# Mutational analysis of a nanobody designed against Replication protein A 14 kDa subunit B

The target is Replication protein A 14 kDa subunit B from Mesangiospermae.

Target sequence: MDTSSPAAFVNGALLRRYIGQKVRAVIQVIRSDVGSVIGKSTDDQQIVVKGSPQPPLTTYLEVIGIAETDNTIRAEVWTNFGDSFDVQNYNELCKLANGEFRHLFI

Starting nanobody, numbered sequentially along the chain: QVQLQESGGGLVQPGGSLRLSCAASGSIPGFYFMGWYRQAPGKQREPVAISTLIPYEFYAEPVKGRFTISRDNAQNKVYLQMNSLKPEDTAVYYCWLYQSEVNVKSWGQGTQVTVSS

Structure prediction before any mutation:
Amino acid sequence: MDTSSPAAFVNGALLRRYIGQKVRAVIQVIRSDVGSVIGKSTDDQQIVVKGSPQPPLTTYLEVIGIAETDNTIRAEVWTNFGDSFDVQNYNELCKLANGEFRHLFI
Amino acid sequence: QVQLQESGGGLVQPGGSLRLSCAASGSIPGFYFMGWYRQAPGKQREPVAISTLIPYEFYAEPVKGRFTISRDNAQNKVYLQMNSLKPEDTAVYYCWLYQSEVNVKSWGQGTQVTVSS
């Protein structure tokens, strides 16, 4: 994964810490509307991802973009992660990336 | 208790390659991260690479593009493929396992890597 422009690893609970900053999140797609994707974060919070991804979408997406609010991301990059994903491992990764090992991820 | 055993270190010329291996045994947890740290003479131990159980691997900036971490979860092993080695990579390399749910770290005894012409 290219990290030349670092994006903070976040789930739903962490998004508010990074408003205005580049973030990386994994979203379970609930609905794809014109101009947005409505999804569920790995810690079960609703997230609105603004943008128009290229179909077809898998159930899980990685989104890199700018956090606009505590539940909204303006997408820059969309990546299909398939139809199964270890959401608990991702939440543990978020703890690692925002804790004592933060310097490895930013 | 988790025990970690490294292997694969040695002496190699600049530009060469080595593959480090680490086997975990004992009471293996359900959730853990594994990775590699290194310690050069006179310096503090520093992270090199971390493998997760999802499609994220993390590398320290000096090794990006040259080192690749991988896992064999069936055998509880982690590997570090080190290519294009430089004298600056000379260090003792430590396998590391982190149980994030309980904030517990386990360390191997280390394996020496020496890159010298």

All structures and binding effects described here are computational predictions, not experimental measurements.

## 1. Phe31Ser

Binder Phe31, in CDR1, lies against target Gln88. With Phe31Ser in place, the binder appears in the model to match the parent sequence, which is retained. Serine contacts target Asn89 instead, suggesting that the ring is dispensable.

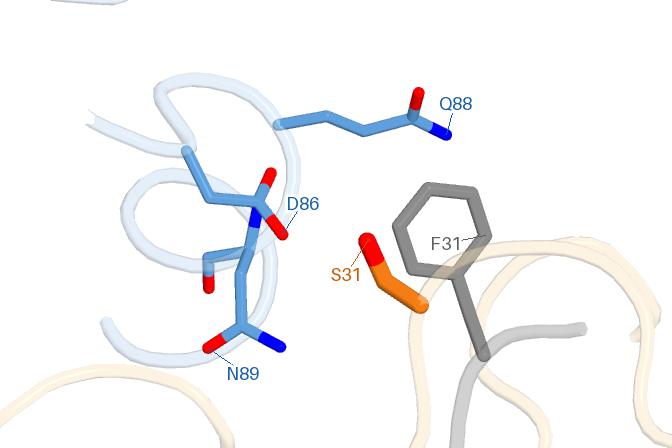
Phe31Ser near target Asp86, Gln88 and Asn89, with the old side chain gray, the new one orange and target residues blue. Each close-up shows one of several predicted models, with close polar atoms joined by dashes; only those that persist from model to model count as bonds in the text.

## 2. Phe31Glu/Phe58Leu/Tyr98Asp/Ser100Gly

Besides Phe31, this variant replaces CDR2 Phe58, which rests on target Phe9, Leu93 and Phe105, and CDR3 Tyr98 and Ser100, which respectively contact target Leu96 and hydrogen-bond to target Glu92. The predicted hold on the target is essentially unchanged, and the parent stays. Leu58 preserves the hydrophobic contacts. Binder Glu31 approaches the like-charged target Asp86, and Asp98 and Gly100 make little contact, yet the combination is tolerated.

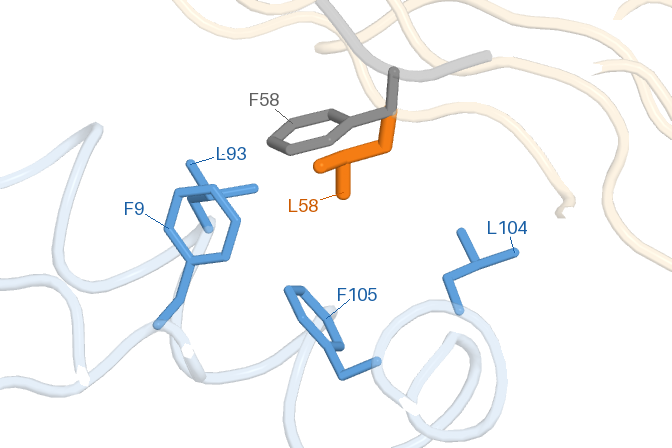
Phe58Leu beside target Phe9, Leu93, Leu104 and Phe105.

## 3. Ile50Arg/Ile54Val/Tyr98Asp/Ser100Arg

In CDR2, Ile50 touches target Leu104, and Ile54 touches target Phe85, Asn89 and Tyr90; both change along with binder Tyr98 and Ser100. The variant is expected to bind far more weakly than the parent and is discarded. No reliable complex emerges. Placing arginine against a leucine may be costly, but no mutation is isolated.

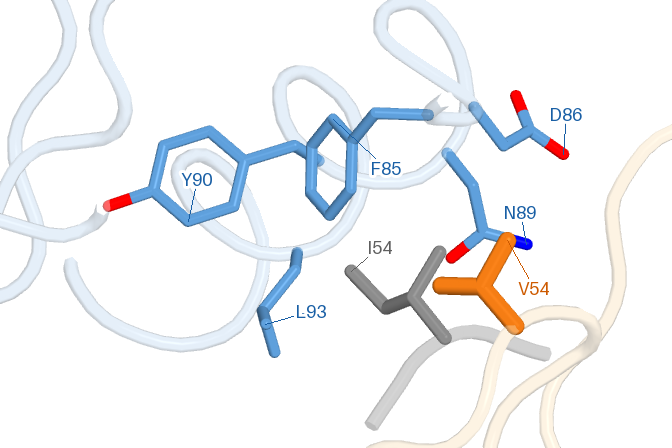
Ile54Val, superposed on the parent pose, with target Phe85, Asp86, Asn89, Tyr90 and Leu93.

## 4. Ile50Tyr/Phe58Tyr/Ser100Arg/Asn103Asp

Binder Ile50 and Phe58 face hydrophobic target residues and Ser100 bonds to target Glu92, while CDR3 Asn103 has no stable partner. Predicted binding worsens, so the parent is kept. The pose is too uncertain to interpret. As in variant 3, Ile50 is enlarged and Arg100 is present, making either a possible cause.

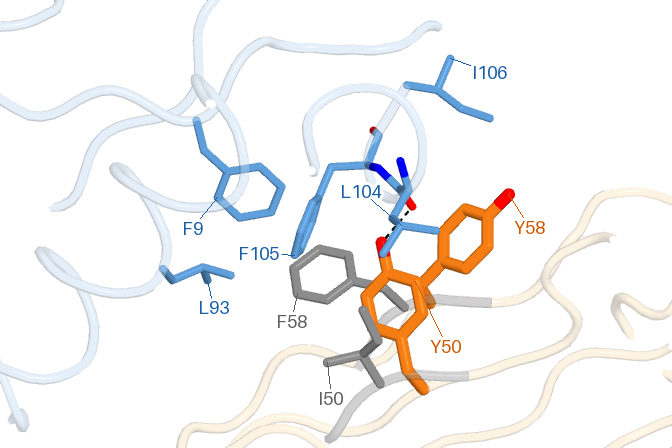
Phe58Tyr and Ile50Tyr with target Phe9, Leu93, Leu104, Phe105 and Ile106.

## 5. Phe31Leu

This mutation exchanges the binder ring next to target Gln88 for a branched aliphatic group. In the prediction, the binder performs on par with the parent, which remains in use. Leucine reaches both Gln88 and Asn89, polar residues that probably offer little reward for hydrophobic bulk.

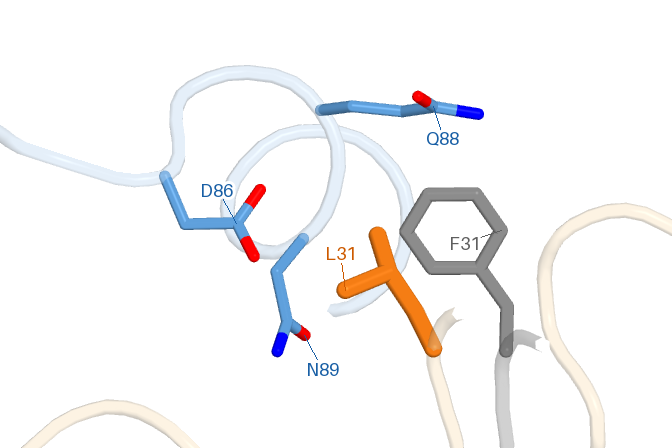
Phe31Leu with target Asp86, Gln88 and Asn89.

## 6. Phe31Ser/Phe33Ile/Leu53Gly/Ser100Val

CDR1 Phe33 covers Glu92, Leu93 and Leu96 on a target helix, and CDR2 Leu53 grazes target Asn89; binder Phe31 and Ser100 also change. The computed hold stays about the same, and the mutations are not adopted. Ile33 makes only marginal contact, Gly53 has no steady partner, and Val100 touches Glu92 without bonding. New hydrogen bonds, from binder Ser31 to target Asp86 and from the binder Thr52 backbone to Asn89, may compensate.

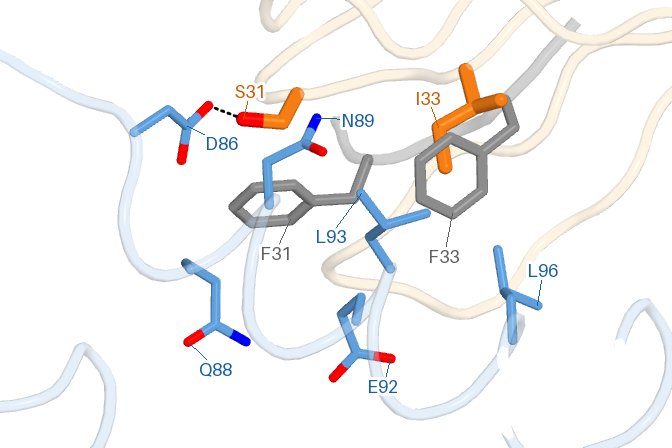
Phe33Ile and Phe31Ser with target Asp86, Gln88, Asn89, Glu92, Leu93 and Leu96.

## 7. Phe31Thr/Tyr56Phe/Glu101Tyr/Asn103Ile

CDR2 Tyr56 nestles among target Phe9, Arg24, Phe81, Tyr90 and Leu93 and hydrogen-bonds to target Glu62. It is mutated with binder Phe31, Asn103 and Glu101, which just brushes target Glu92. Weaker binding is predicted, and the parent stands. The variant has no dependable pose. Removing the hydroxyl that can pair with Glu62 is a plausible but unproven cause.

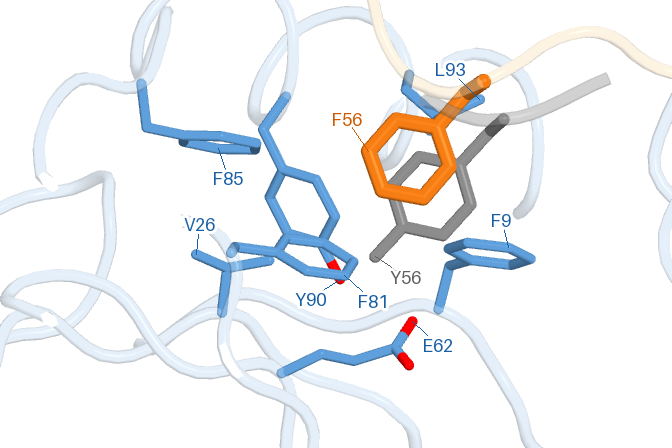
Tyr56Phe among target Phe9, Val26, Glu62, Phe81, Phe85, Tyr90 and Leu93.

## 8. Phe33His/Tyr56Phe/Phe58Leu/Tyr98Ser

These binder aromatics together cover target Phe9, Leu93, Leu96 and nearby residues. Modelled binding worsens greatly, and the variant is set aside. Its placement on the target is uncertain. Since Leu58 and loss of the Tyr98 ring are tolerated in variant 2, suspicion falls mainly on Phe56 and the more polar His33.

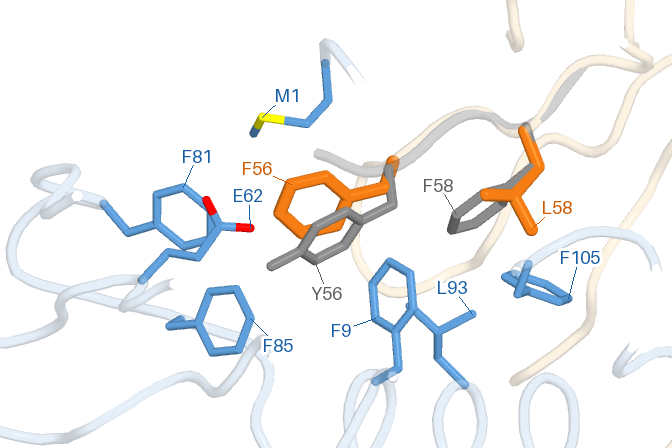
Tyr56Phe and Phe58Leu, superposed on the parent pose, with target Met1, Phe9, Glu62, Phe81, Phe85, Leu93 and Phe105.

## 9. Thr52Ser/Pro55His/Phe58Gly/Lys105Arg

In CDR2, Thr52 skims target Asn89 and Leu93, Pro55 meets target Phe81, and Phe58 lies on the patch around target Phe9. CDR3 Lys105 forms a salt bridge with target Glu100 and touches target Phe101. With these mutations, the binder is predicted to outbind the parent by a wide margin, and it becomes the new parent sequence.

Arg105 keeps the salt bridge, while Ser52, His55 and Gly58 make little or no contact. However, binder Tyr59 gains a backbone-to-backbone hydrogen bond with target Leu104, and framework Lys64 bonds to the backbone of target Ile106. Removing the ring at position 58 may let this stretch approach the target's C-terminus, although the mutations are not tested separately.

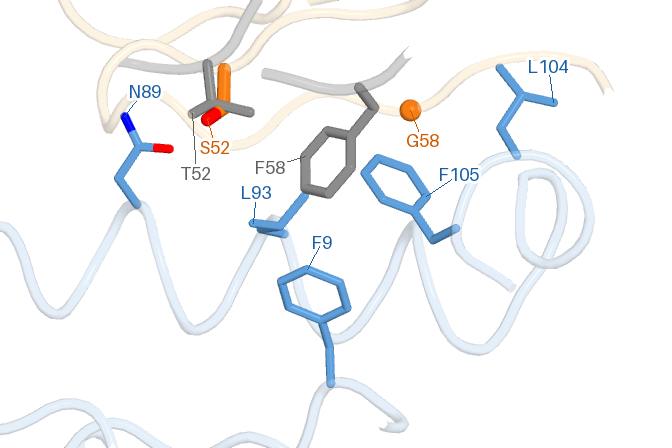
Phe58Gly and Thr52Ser with target Phe9, Asn89, Leu93, Leu104 and Phe105.

## 10. Phe33Ile

Binder Phe33 spans target Glu92, Leu93 and Leu96. With Phe33Ile, the predicted hold loosens, so the parent is retained. Isoleucine reaches only Leu96, and binder Tyr98 loses contact with that residue while Ser100 loses its bond to Glu92. The ring probably covers the helix better, a difference that other mutations may mask in variant 6.

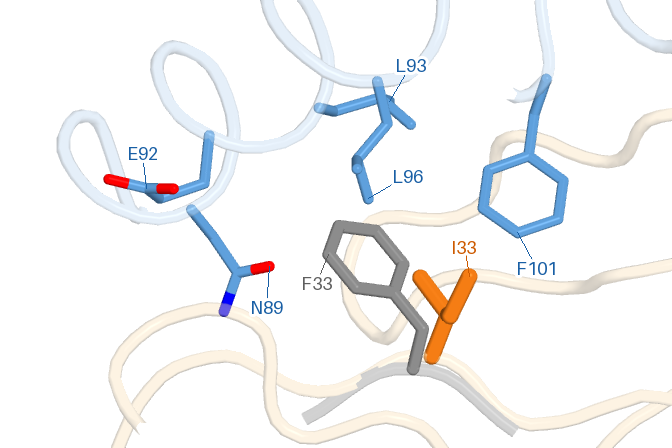
Phe33Ile with target Asn89, Glu92, Leu93, Leu96 and Phe101.

## 11. Phe31Leu/Ile54His/Tyr59Arg/Ser100Thr

In this parent, Phe31 contacts target Asn89 and Glu92, and Ile54 contacts target Asp86, Asn89 and Tyr90. Binder Tyr59 and Ser100 hydrogen-bond to target Leu104 and Glu92, respectively. Much weaker binding is expected, and the variant is dropped. Leu31 adds contact with target Gln88 and Arg59 preserves the backbone bond, but His54 loses Tyr90 and Thr100 no longer bonds to Glu92. These losses may both contribute.

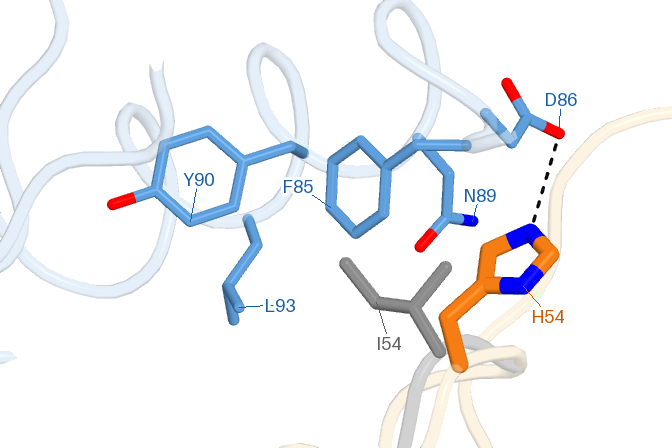
Ile54His with target Phe85, Asp86, Asn89, Tyr90 and Leu93.

## 12. Phe31Ser

The mutation of variant 1 is revisited with binder Phe31 now resting on target Asn89 and Glu92. Predicted binding improves, and this variant becomes the parent. Ser31 hydrogen-bonds to Asn89, as do the backbones of binder Tyr32 and Leu53, while binder Ile54 gains target Phe85. A small polar residue seems to let both loops settle around Asn89. The neutral result in variant 1 suggests that the benefit depends on the mutations of variant 9.

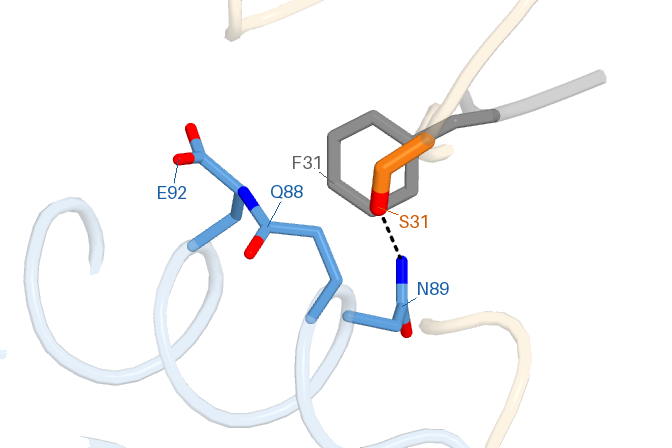
Phe31Ser with target Gln88, Asn89 and Glu92.

## 13. Gly58Pro/Tyr59Lys/Tyr98Arg/Arg105Val

Binder Gly58 sits lightly against target Leu104 and Phe105, and Tyr59 bonds to the Leu104 backbone. Binder Tyr98 covers target Leu96 and Phe101, and Arg105 pairs with target Glu100. The modelled binder falls far short of the parent, which is kept.

Arg98 takes over the salt bridge from the now disengaged Val105, and Pro58 contacts Phe105. However, the backbone bond at position 59 disappears, and binder Pro47 and Ile50 leave Leu104. Because Arg59 keeps that bond in variant 11, the rigid proline may be distorting this segment.

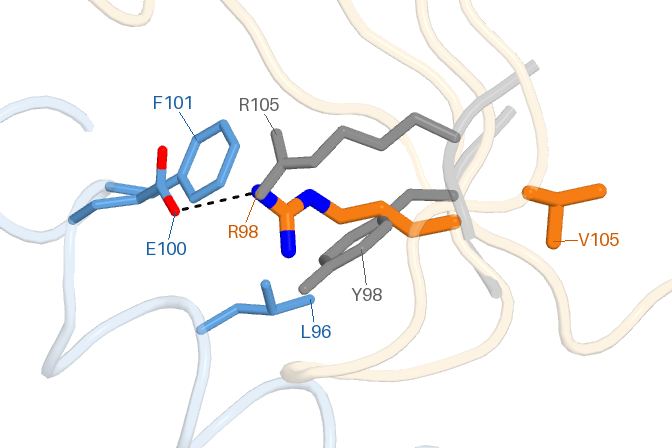
Tyr98Arg and Arg105Val with target Leu96, Glu100 and Phe101.

## 14. Ser52Tyr

Binder Ser52 makes only glancing contact with target Asn89 and Leu93. With Ser52Tyr, the computed hold loosens sharply, and serine is retained. Tyrosine presses against both residues, but the backbone bonds from binder Tyr32 and Leu53 to Asn89 vanish, as does the contact of binder Ile54 with target Phe85. The ring probably wedges the loops away from the helix.

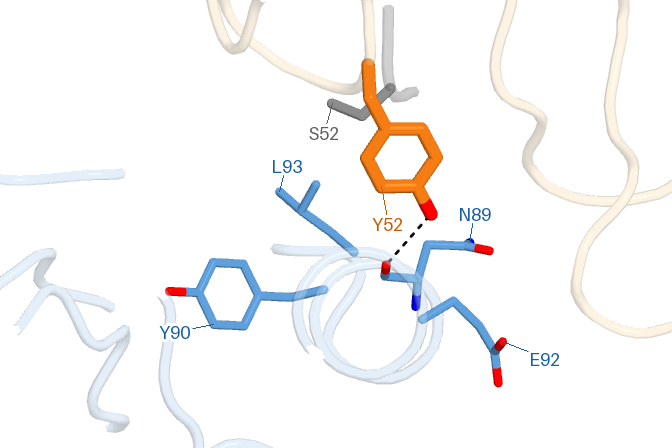
Ser52Tyr with target Asn89, Tyr90, Glu92 and Leu93.

## 15. Tyr56Trp

Binder Tyr56 fills the largely aromatic target pocket and bonds to target Glu62. The Tyr56Trp variant is predicted to bind more weakly and is not carried forward. Tryptophan keeps that bond and adds target Phe85, yet binder Ser31, Tyr32 and Leu53 all lose their hydrogen bonds to target Asn89. The larger ring may shift the binder's seating.

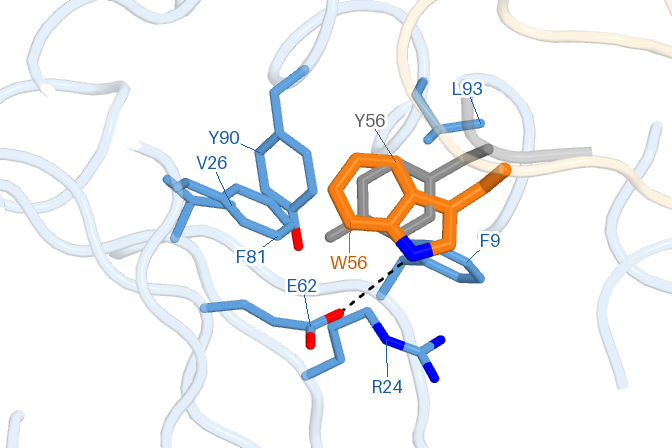
Tyr56Trp among target Phe9, Arg24, Val26, Glu62, Phe81, Tyr90 and Leu93.

## 16. Ile54Gln

Binder Ile54 lies against target Phe85, Asp86, Asn89 and Tyr90. Computed binding worsens with Ile54Gln, leaving the parent unchanged. Glutamine gains a hydrogen bond to the Asp86 backbone but loses Asn89 and Tyr90. As with histidine in variant 11, a polar group seems a poor substitute for nonpolar packing here.

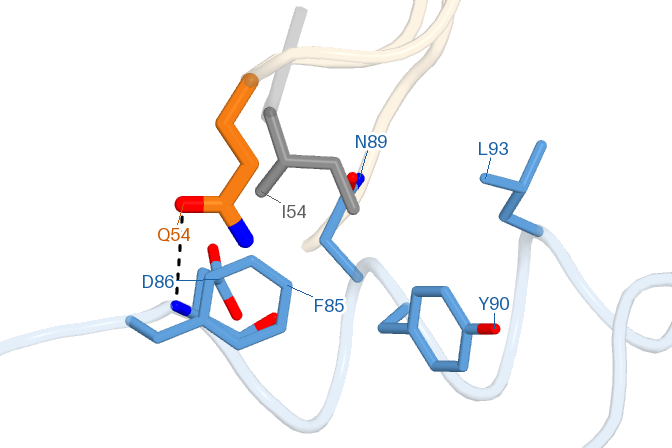
Ile54Gln with target Phe85, Asp86, Asn89, Tyr90 and Leu93.

## Final design and predicted preferences

The best design is variant 12, which carries Phe31Ser/Thr52Ser/Pro55His/Phe58Gly/Lys105Arg. It has a confidently modelled interface and is predicted to bind far better than the starting nanobody.

Final sequence: QVQLQESGGGLVQPGGSLRLSCAASGSIPGSYFMGWYRQAPGKQREPVAISSLIHYEGYAEPVKGRFTISRDNAQNKVYLQMNSLKPEDTAVYYCWLYQSEVNVRSWGQGTQVTVSS

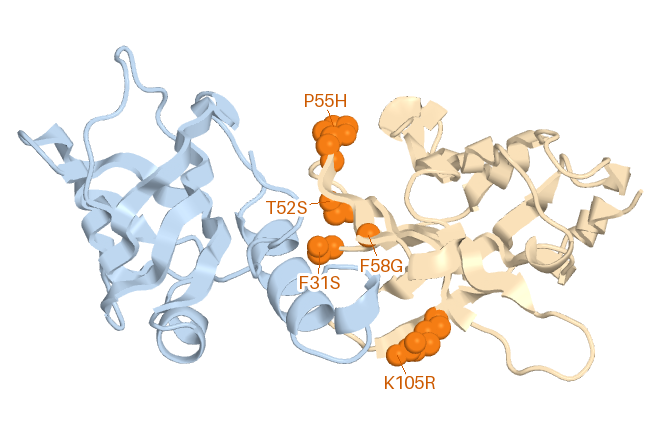
The final complex, with the target pale blue, the binder pale orange and side chains that differ from the start as orange spheres.

The predictions favor a binder with tyrosine at 56, filling the pocket and bonding to target Glu62, phenylalanine at 33 over target Leu93 and Leu96, and isoleucine at 54 against target Phe85 and Tyr90. Binder Tyr37, Pro47, Ile50, Trp96 and Tyr98 cover target Phe101 and Leu104, while Ser100 and Arg105 supply polar partners for target Glu92 and Glu100.

Small residues at binder positions 31, 52 and 58 appear to leave room for hydrogen bonds to target Asn89 and the C-terminal backbone. The predictions disfavor a bulky ring at 52, tryptophan at 56, isoleucine at 33 in the improved background and polar groups at 54. Combined variants also counsel caution with phenylalanine at 56, proline at 58 and large residues at 50.